Exploring mutations in a minibinder against a sigma-70 factor

The target is the DNA-directed RNA polymerase sigma-70 factor of a Planctomycetota bacterium, or possibly one domain of it. Sigma factors direct bacterial RNA polymerase to promoters.

Target sequence: MLASLPFAVPCGTLHTMAEQGIAVLAAPDLPDPAGERLRRFQAGDHQAFAELVAEHQALALAVANRITADRDAAADVVQEAFLRLVRHAGDYRPDRPFRPWFLHIVRNLAIDCLRRRRPLAAVEHLAEATAPVVADATERSELRVRVAAILSELPDKYRTILIMRELEGIPAEDIAEQIGVDYGTTRWRLHQARRLFRDRWIARHGDWP

Starting binder, 73 residues: MNKKLEKLAKKLKKMNLDEVLDFLRELGYDVEEYEDSITLSKNGRDPVDFKKDEVDEIKFFVFHKFLFPYLYN

The site was mostly helical, with the target's hydrophobic Leu143, Val147, Leu167, Phe197, Trp201 and Trp208 among charged residues such as Glu166, Arg187 and Arg198. The binder met it mainly through its third helix. Every structure and outcome here was computed, and none was measured. Each mutant was built on the best design so far and compared with it.

The first mutant, p.Glu57Ala with p.Lys65Arg, gave a predicted loss. Both positions lay in the third helix. Alanine gave up the salt bridge from Glu57 to target Arg198, while arginine, like lysine, paired with target Glu166 near the similarly charged Arg194. The shortened side chain at 57 may have been the cost.

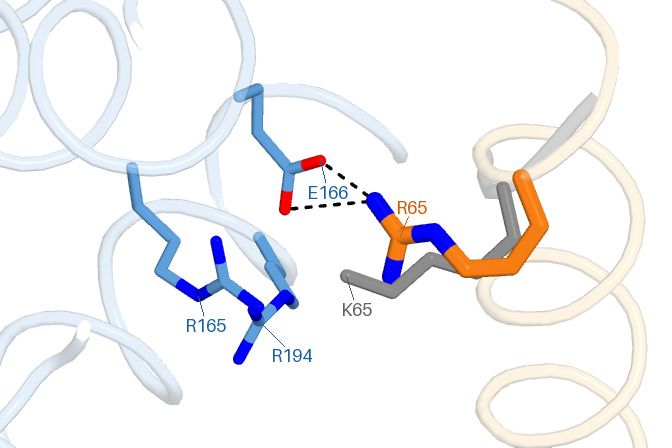
The p.Lys65Arg mutation near target Arg165, Glu166 and Arg194, with the old side chain gray, the new one orange and target residues blue. Throughout, dashed lines are the polar contacts of just the one model drawn; the text follows the consensus of the predictions, so the two can differ.

Combining p.Glu32Ser in the first strand with p.Glu54Tyr in a loop was expected to hurt. Position 32 had no lasting target contact either way, and tyrosine lost the faint touch of Glu54 on target His191. These contacts did little to explain the result.

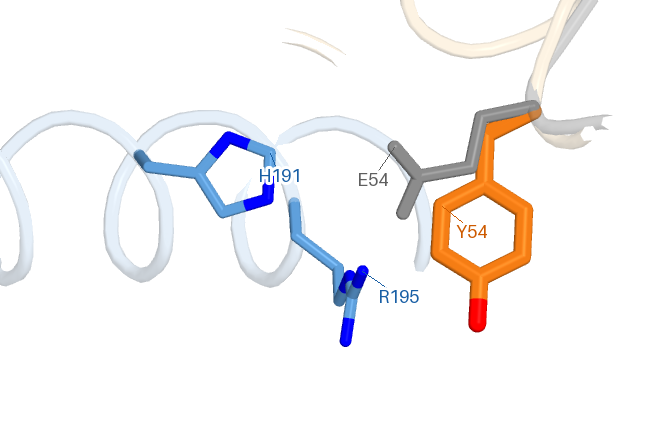
The p.Glu54Tyr mutation with target His191 and Arg195.

With p.Asp56Tyr and p.Leu71Tyr in the third helix, the binder was predicted to bind far more weakly. Tyr56 gained packing on target Arg198 and Trp208, hydrogen bonding to the latter. However, Tyr71 left the target's Leu143, Arg144 and Val147, where leucine had sat, for Glu166 and Leu167. The ring may have been too bulky for the original spot.

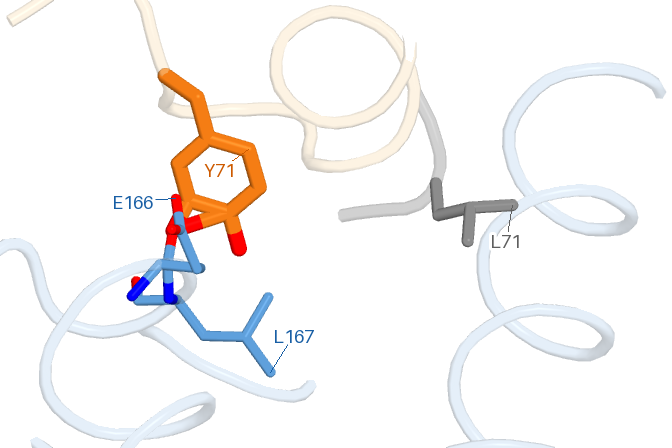
The p.Leu71Tyr mutation near target Glu166 and Leu167, with the old binder overlaid on the new pose.

The pair p.Phe63Trp and p.His64Phe, midway along that helix, produced a predicted gain. Trp63 kept target Trp201 and Pro209 and added Trp208, while Phe64 added target Arg194 to Leu162, Glu166 and Phe197. Broader packing plausibly helped, and this became the best design so far.

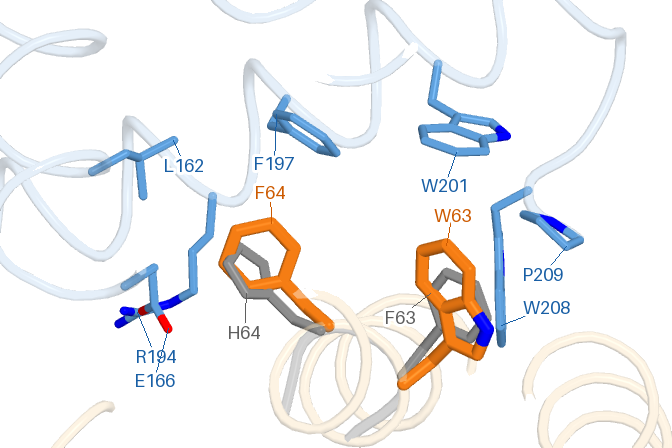
The p.Phe63Trp and p.His64Phe mutations among target Glu166, Arg194, Phe197, Trp201, Trp208 and Pro209.

A mutant carrying p.Lys13Gln and p.Tyr72His was far inferior by the score. In the first helix, neutral glutamine lost the salt bridge to target Asp207 and the hydrogen bonds to the backbone of Trp208 and Pro209. At the end of the third helix, Tyr72 had rested on target Arg66, Ile67, Ala69, Arg144 and Leu167, whereas histidine packed only on Leu167 and hydrogen bonded to the Arg66 backbone. Either change could have mattered.

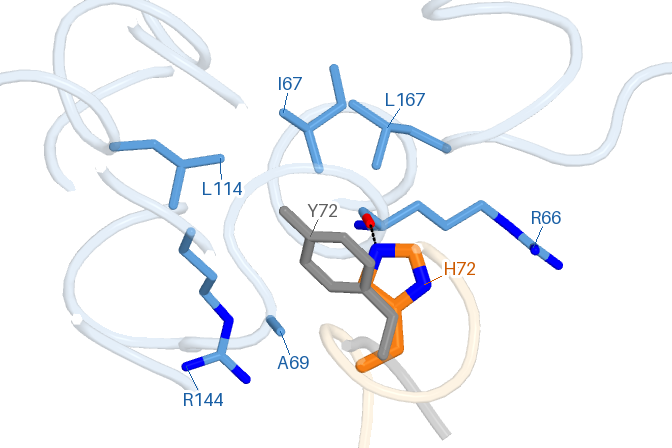
The p.Tyr72His mutation with target Arg66, Ile67, Arg144 and Leu167.

Introducing p.Leu67His and p.Phe68Trp brought a large predicted loss. Binder Leu67 had lain against target Leu143, Val147 and Phe197, but histidine merely grazed Leu143. Trp68 kept target Val147 and Glu166 while losing Leu167. This greasy patch probably suited neither a polar ring nor a larger one.

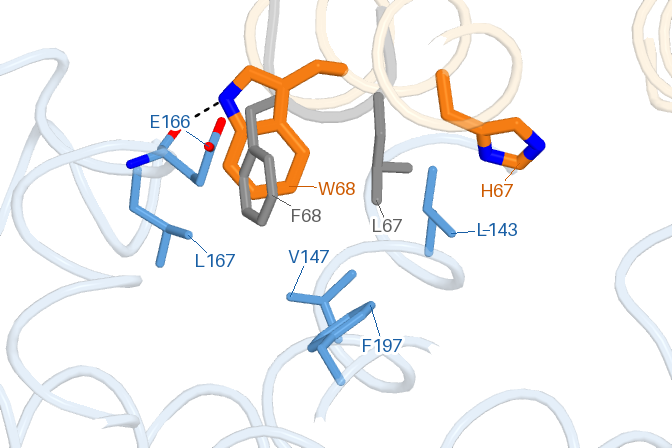
The p.Leu67His and p.Phe68Trp mutations with target Leu143, Val147, Glu166, Leu167 and Phe197.

Together, p.Asn2Tyr, p.Glu57Tyr and p.Tyr72Leu left predicted binding about unchanged. Near the binder's N terminus, Tyr2 turned faint contacts into packing on target Glu139, Glu142 and Leu143, and hydrogen bonded to Arg146. Tyr57 added target Arg195 to Arg198. Leu72 lost most of the tyrosine's contacts, so gains and losses may have cancelled. The mutations were not kept.

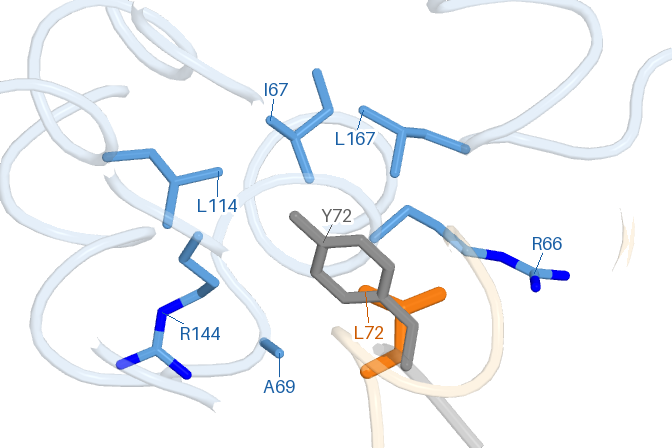
The p.Tyr72Leu mutation with target Arg66, Ile67, Arg144 and Leu167.

The mutant with p.Trp63Phe, p.Phe64His and p.Pro69Glu was predicted to bind more tightly and became the best design so far. Phe63 still packed on target Trp201 and Trp208, and His64 hydrogen bonded to target Glu166. Because those mutations restored the starting residues, only Glu69 distinguished this design from the start, and neither it nor the proline had a steady target contact. The benefit may have come from the binder's own structure, since proline lacks the backbone NH that a helix uses for hydrogen bonding.

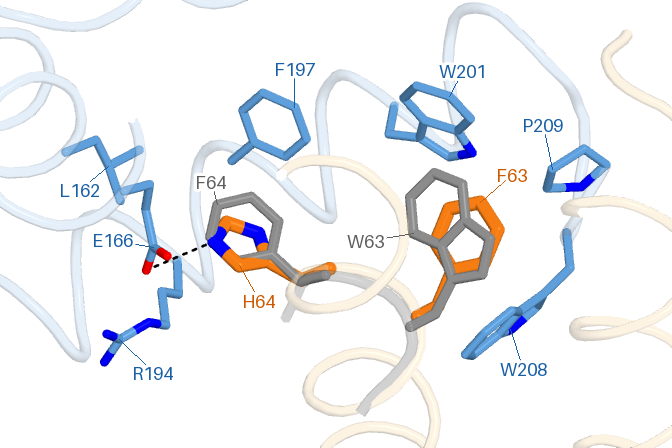
The p.Trp63Phe and p.Phe64His mutations among target Glu166, Arg194, Phe197, Trp201 and Trp208.

Two loop mutations, p.Arg45Ile and p.Asn73Tyr, were neutral by the score and were dropped. Ile45 lost a marginal contact with target Pro171. Tyr73, like asparagine, hydrogen bonded to target Arg66, and it also packed there, to no evident advantage.

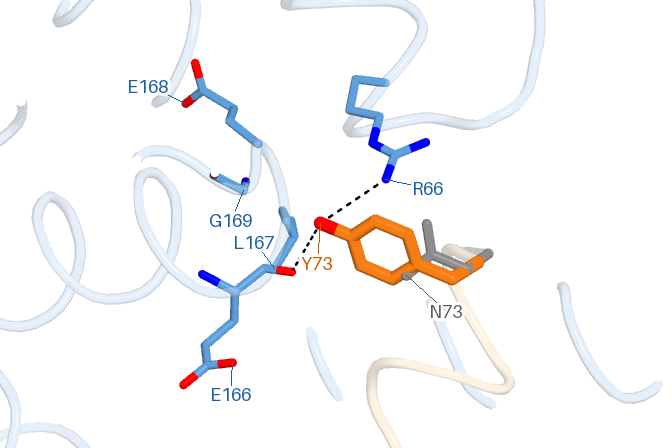
The p.Asn73Tyr mutation with target Arg66, Glu166 and Leu167.

For p.Phe60Tyr with p.Lys65Asn, the prediction hardly moved, and neither was retained. In the third helix, Tyr60 kept target Arg198 and Trp208 but lost Phe197 and Trp201. Asn65 gave up the salt bridge to target Glu166, yet also removed a positive charge near Arg165 and Arg194, which may have compensated.

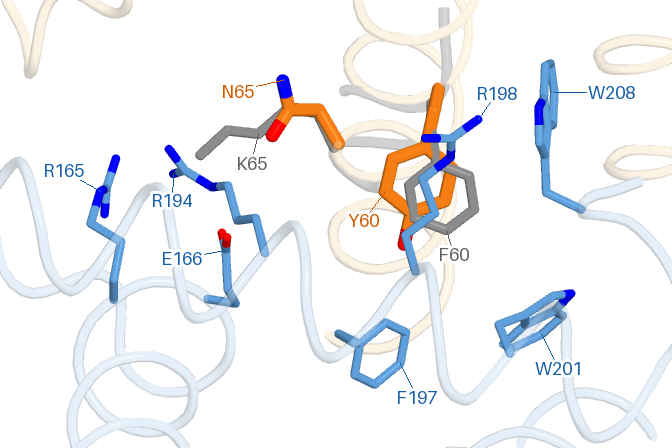
The p.Phe60Tyr and p.Lys65Asn mutations with target Arg165, Glu166, Arg194, Phe197, Arg198, Trp201 and Trp208.

The combination of p.Glu6Trp, p.Phe68Leu and p.Tyr70Asp was expected to hurt greatly. The mutant could not be placed reliably on the target, so its contacts were unknown. Glu6, in the first helix, had made no steady contact, but Phe68 had covered target Val147, Glu166, Leu167 and Phe197. Tyr70 had packed on target Arg140 and Leu143 and hydrogen bonded to Asp136, which might repel an aspartate. Losing both rings was a plausible cause.

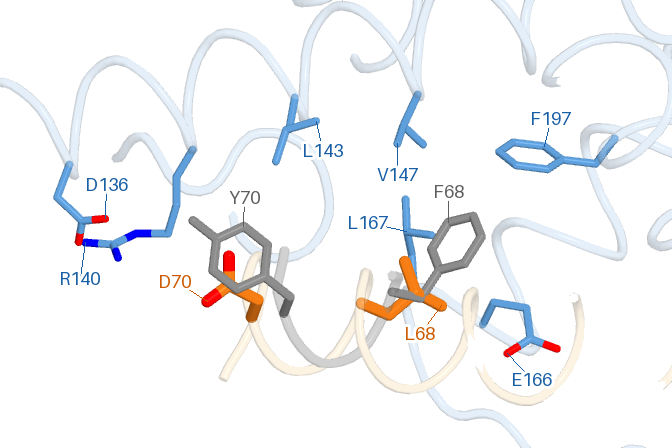
The p.Phe68Leu and p.Tyr70Asp mutations with target Asp136, Arg140, Leu143, Val147, Leu167 and Phe197.

A mutant bearing p.Glu6Gly, p.Phe60Val and p.Leu71His was predicted to bind much more weakly. Position 6 stayed out of steady contact, though glycine can destabilize a helix. Val60 lost target Phe197 and Trp201, and His71 only brushed target Arg140 and Leu143, losing leucine's hold on Arg144 and Val147. Tyr60 had shed the same aromatic partners without a net loss, so suspicion fell partly on the other mutations.

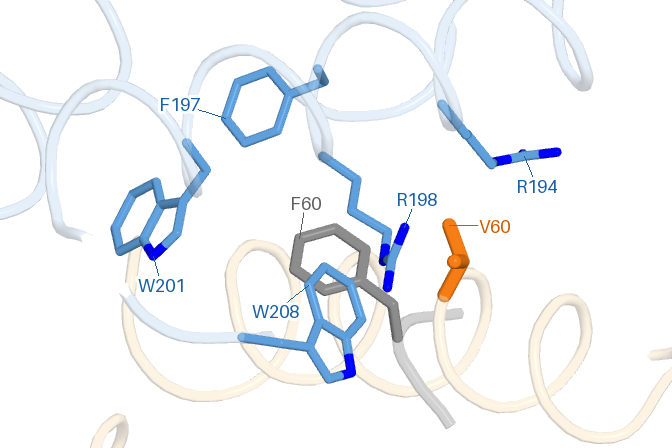
The p.Phe60Val mutation with target Phe197, Arg198, Trp201 and Trp208.

Making p.Glu57Asp, p.Leu67Tyr and p.Phe68Leu together led to a steep predicted loss. Asp57 formed salt bridges with target Arg195 and Arg198. However, Tyr67 and Leu68 both lost target Phe197, and Leu68 also left Val147. The new charge pairs apparently could not make up for poorer hydrophobic packing.

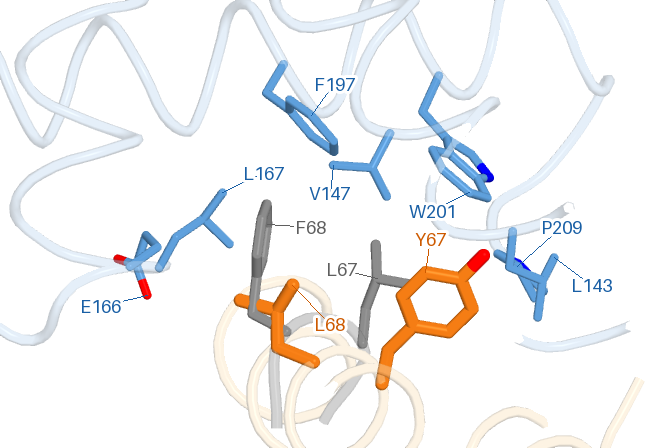
The p.Leu67Tyr and p.Phe68Leu mutations with target Leu143, Val147, Leu167, Phe197 and Trp201.

With p.Leu71Ala and p.Tyr72Phe, the mutant was superior by the score and became the best design so far. Ala71 retained packing on target Leu143 and Arg144, and the backbone hydrogen bond to Arg144, but released Val147. Phe72 kept target Ile67, Arg144 and Leu167 and reached Val147 and Leu114. Alanine may have made room for a ring that, without its hydroxyl, better suited these hydrophobic residues, although neither mutation was tested alone.

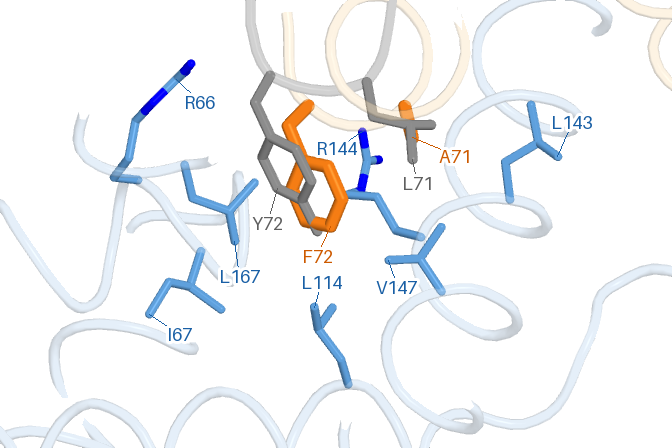
The p.Leu71Ala and p.Tyr72Phe mutations among target Ile67, Leu114, Leu143, Arg144, Val147 and Leu167.

Pairing p.Glu57Phe with p.Phe60His made little predicted difference, and neither was kept. Phe57 traded the salt bridge to target Arg198 for broader packing on His191, Arg194, Arg195 and Arg198. His60 lost target Phe197 and Trp201 but gained Ile202, so the changes may have balanced.

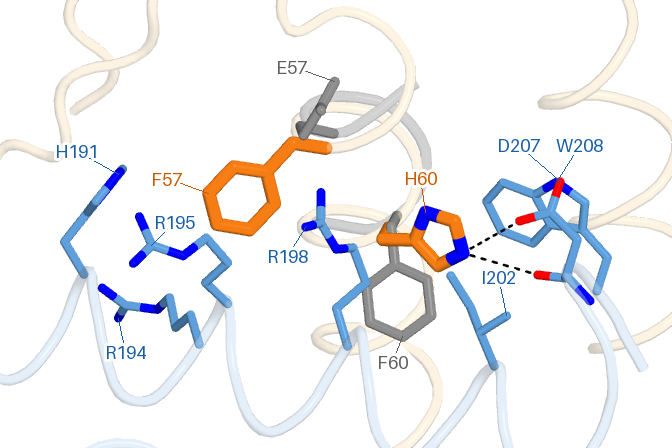
The p.Glu57Phe and p.Phe60His mutations with target His191, Arg194, Arg195, Arg198, Ile202 and Trp208.

The best design overall carried p.Pro69Glu, p.Leu71Ala and p.Tyr72Phe. It was far superior to the start by the score, and its interface was modelled with confidence.

Final binder: MNKKLEKLAKKLKKMNLDEVLDFLRELGYDVEEYEDSITLSKNGRDPVDFKKDEVDEIKFFVFHKFLFEYAFN

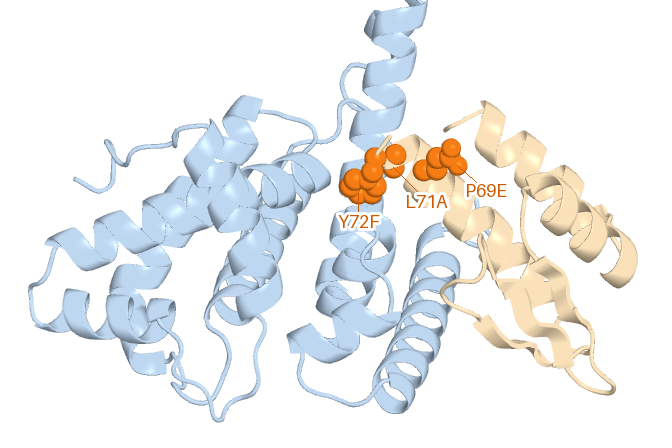
The final complex, with the target pale blue, the binder pale orange and side chains that differ from the start as orange spheres.

The predictions favored a third helix with a closely fitted hydrophobic face. Binder Leu67 and Phe68 covered target Val147 and Phe197, and every mutant that altered them suffered a large predicted loss, though always with several mutations at once. A small residue at 71 beside phenylalanine at 72 suited the patch around target Ile67, Leu114 and Leu167. Rings at 60, 63 and 64 lay along target Phe197, Trp201 and Trp208, with some latitude in ring type, while Tyr70 met target Leu143 and Asp136. Glutamate was preferred to proline at 69.

Around this core, binder Lys13, Asp46 and Asp49 kept salt bridges to target Asp207, Arg165 and Arg187, respectively, while those from Glu57 and Lys65 appeared replaceable. The predictions argued against polar rings at 67 or 71, changing the size of Phe68, and assuming that extra contacts at the edge would tighten binding.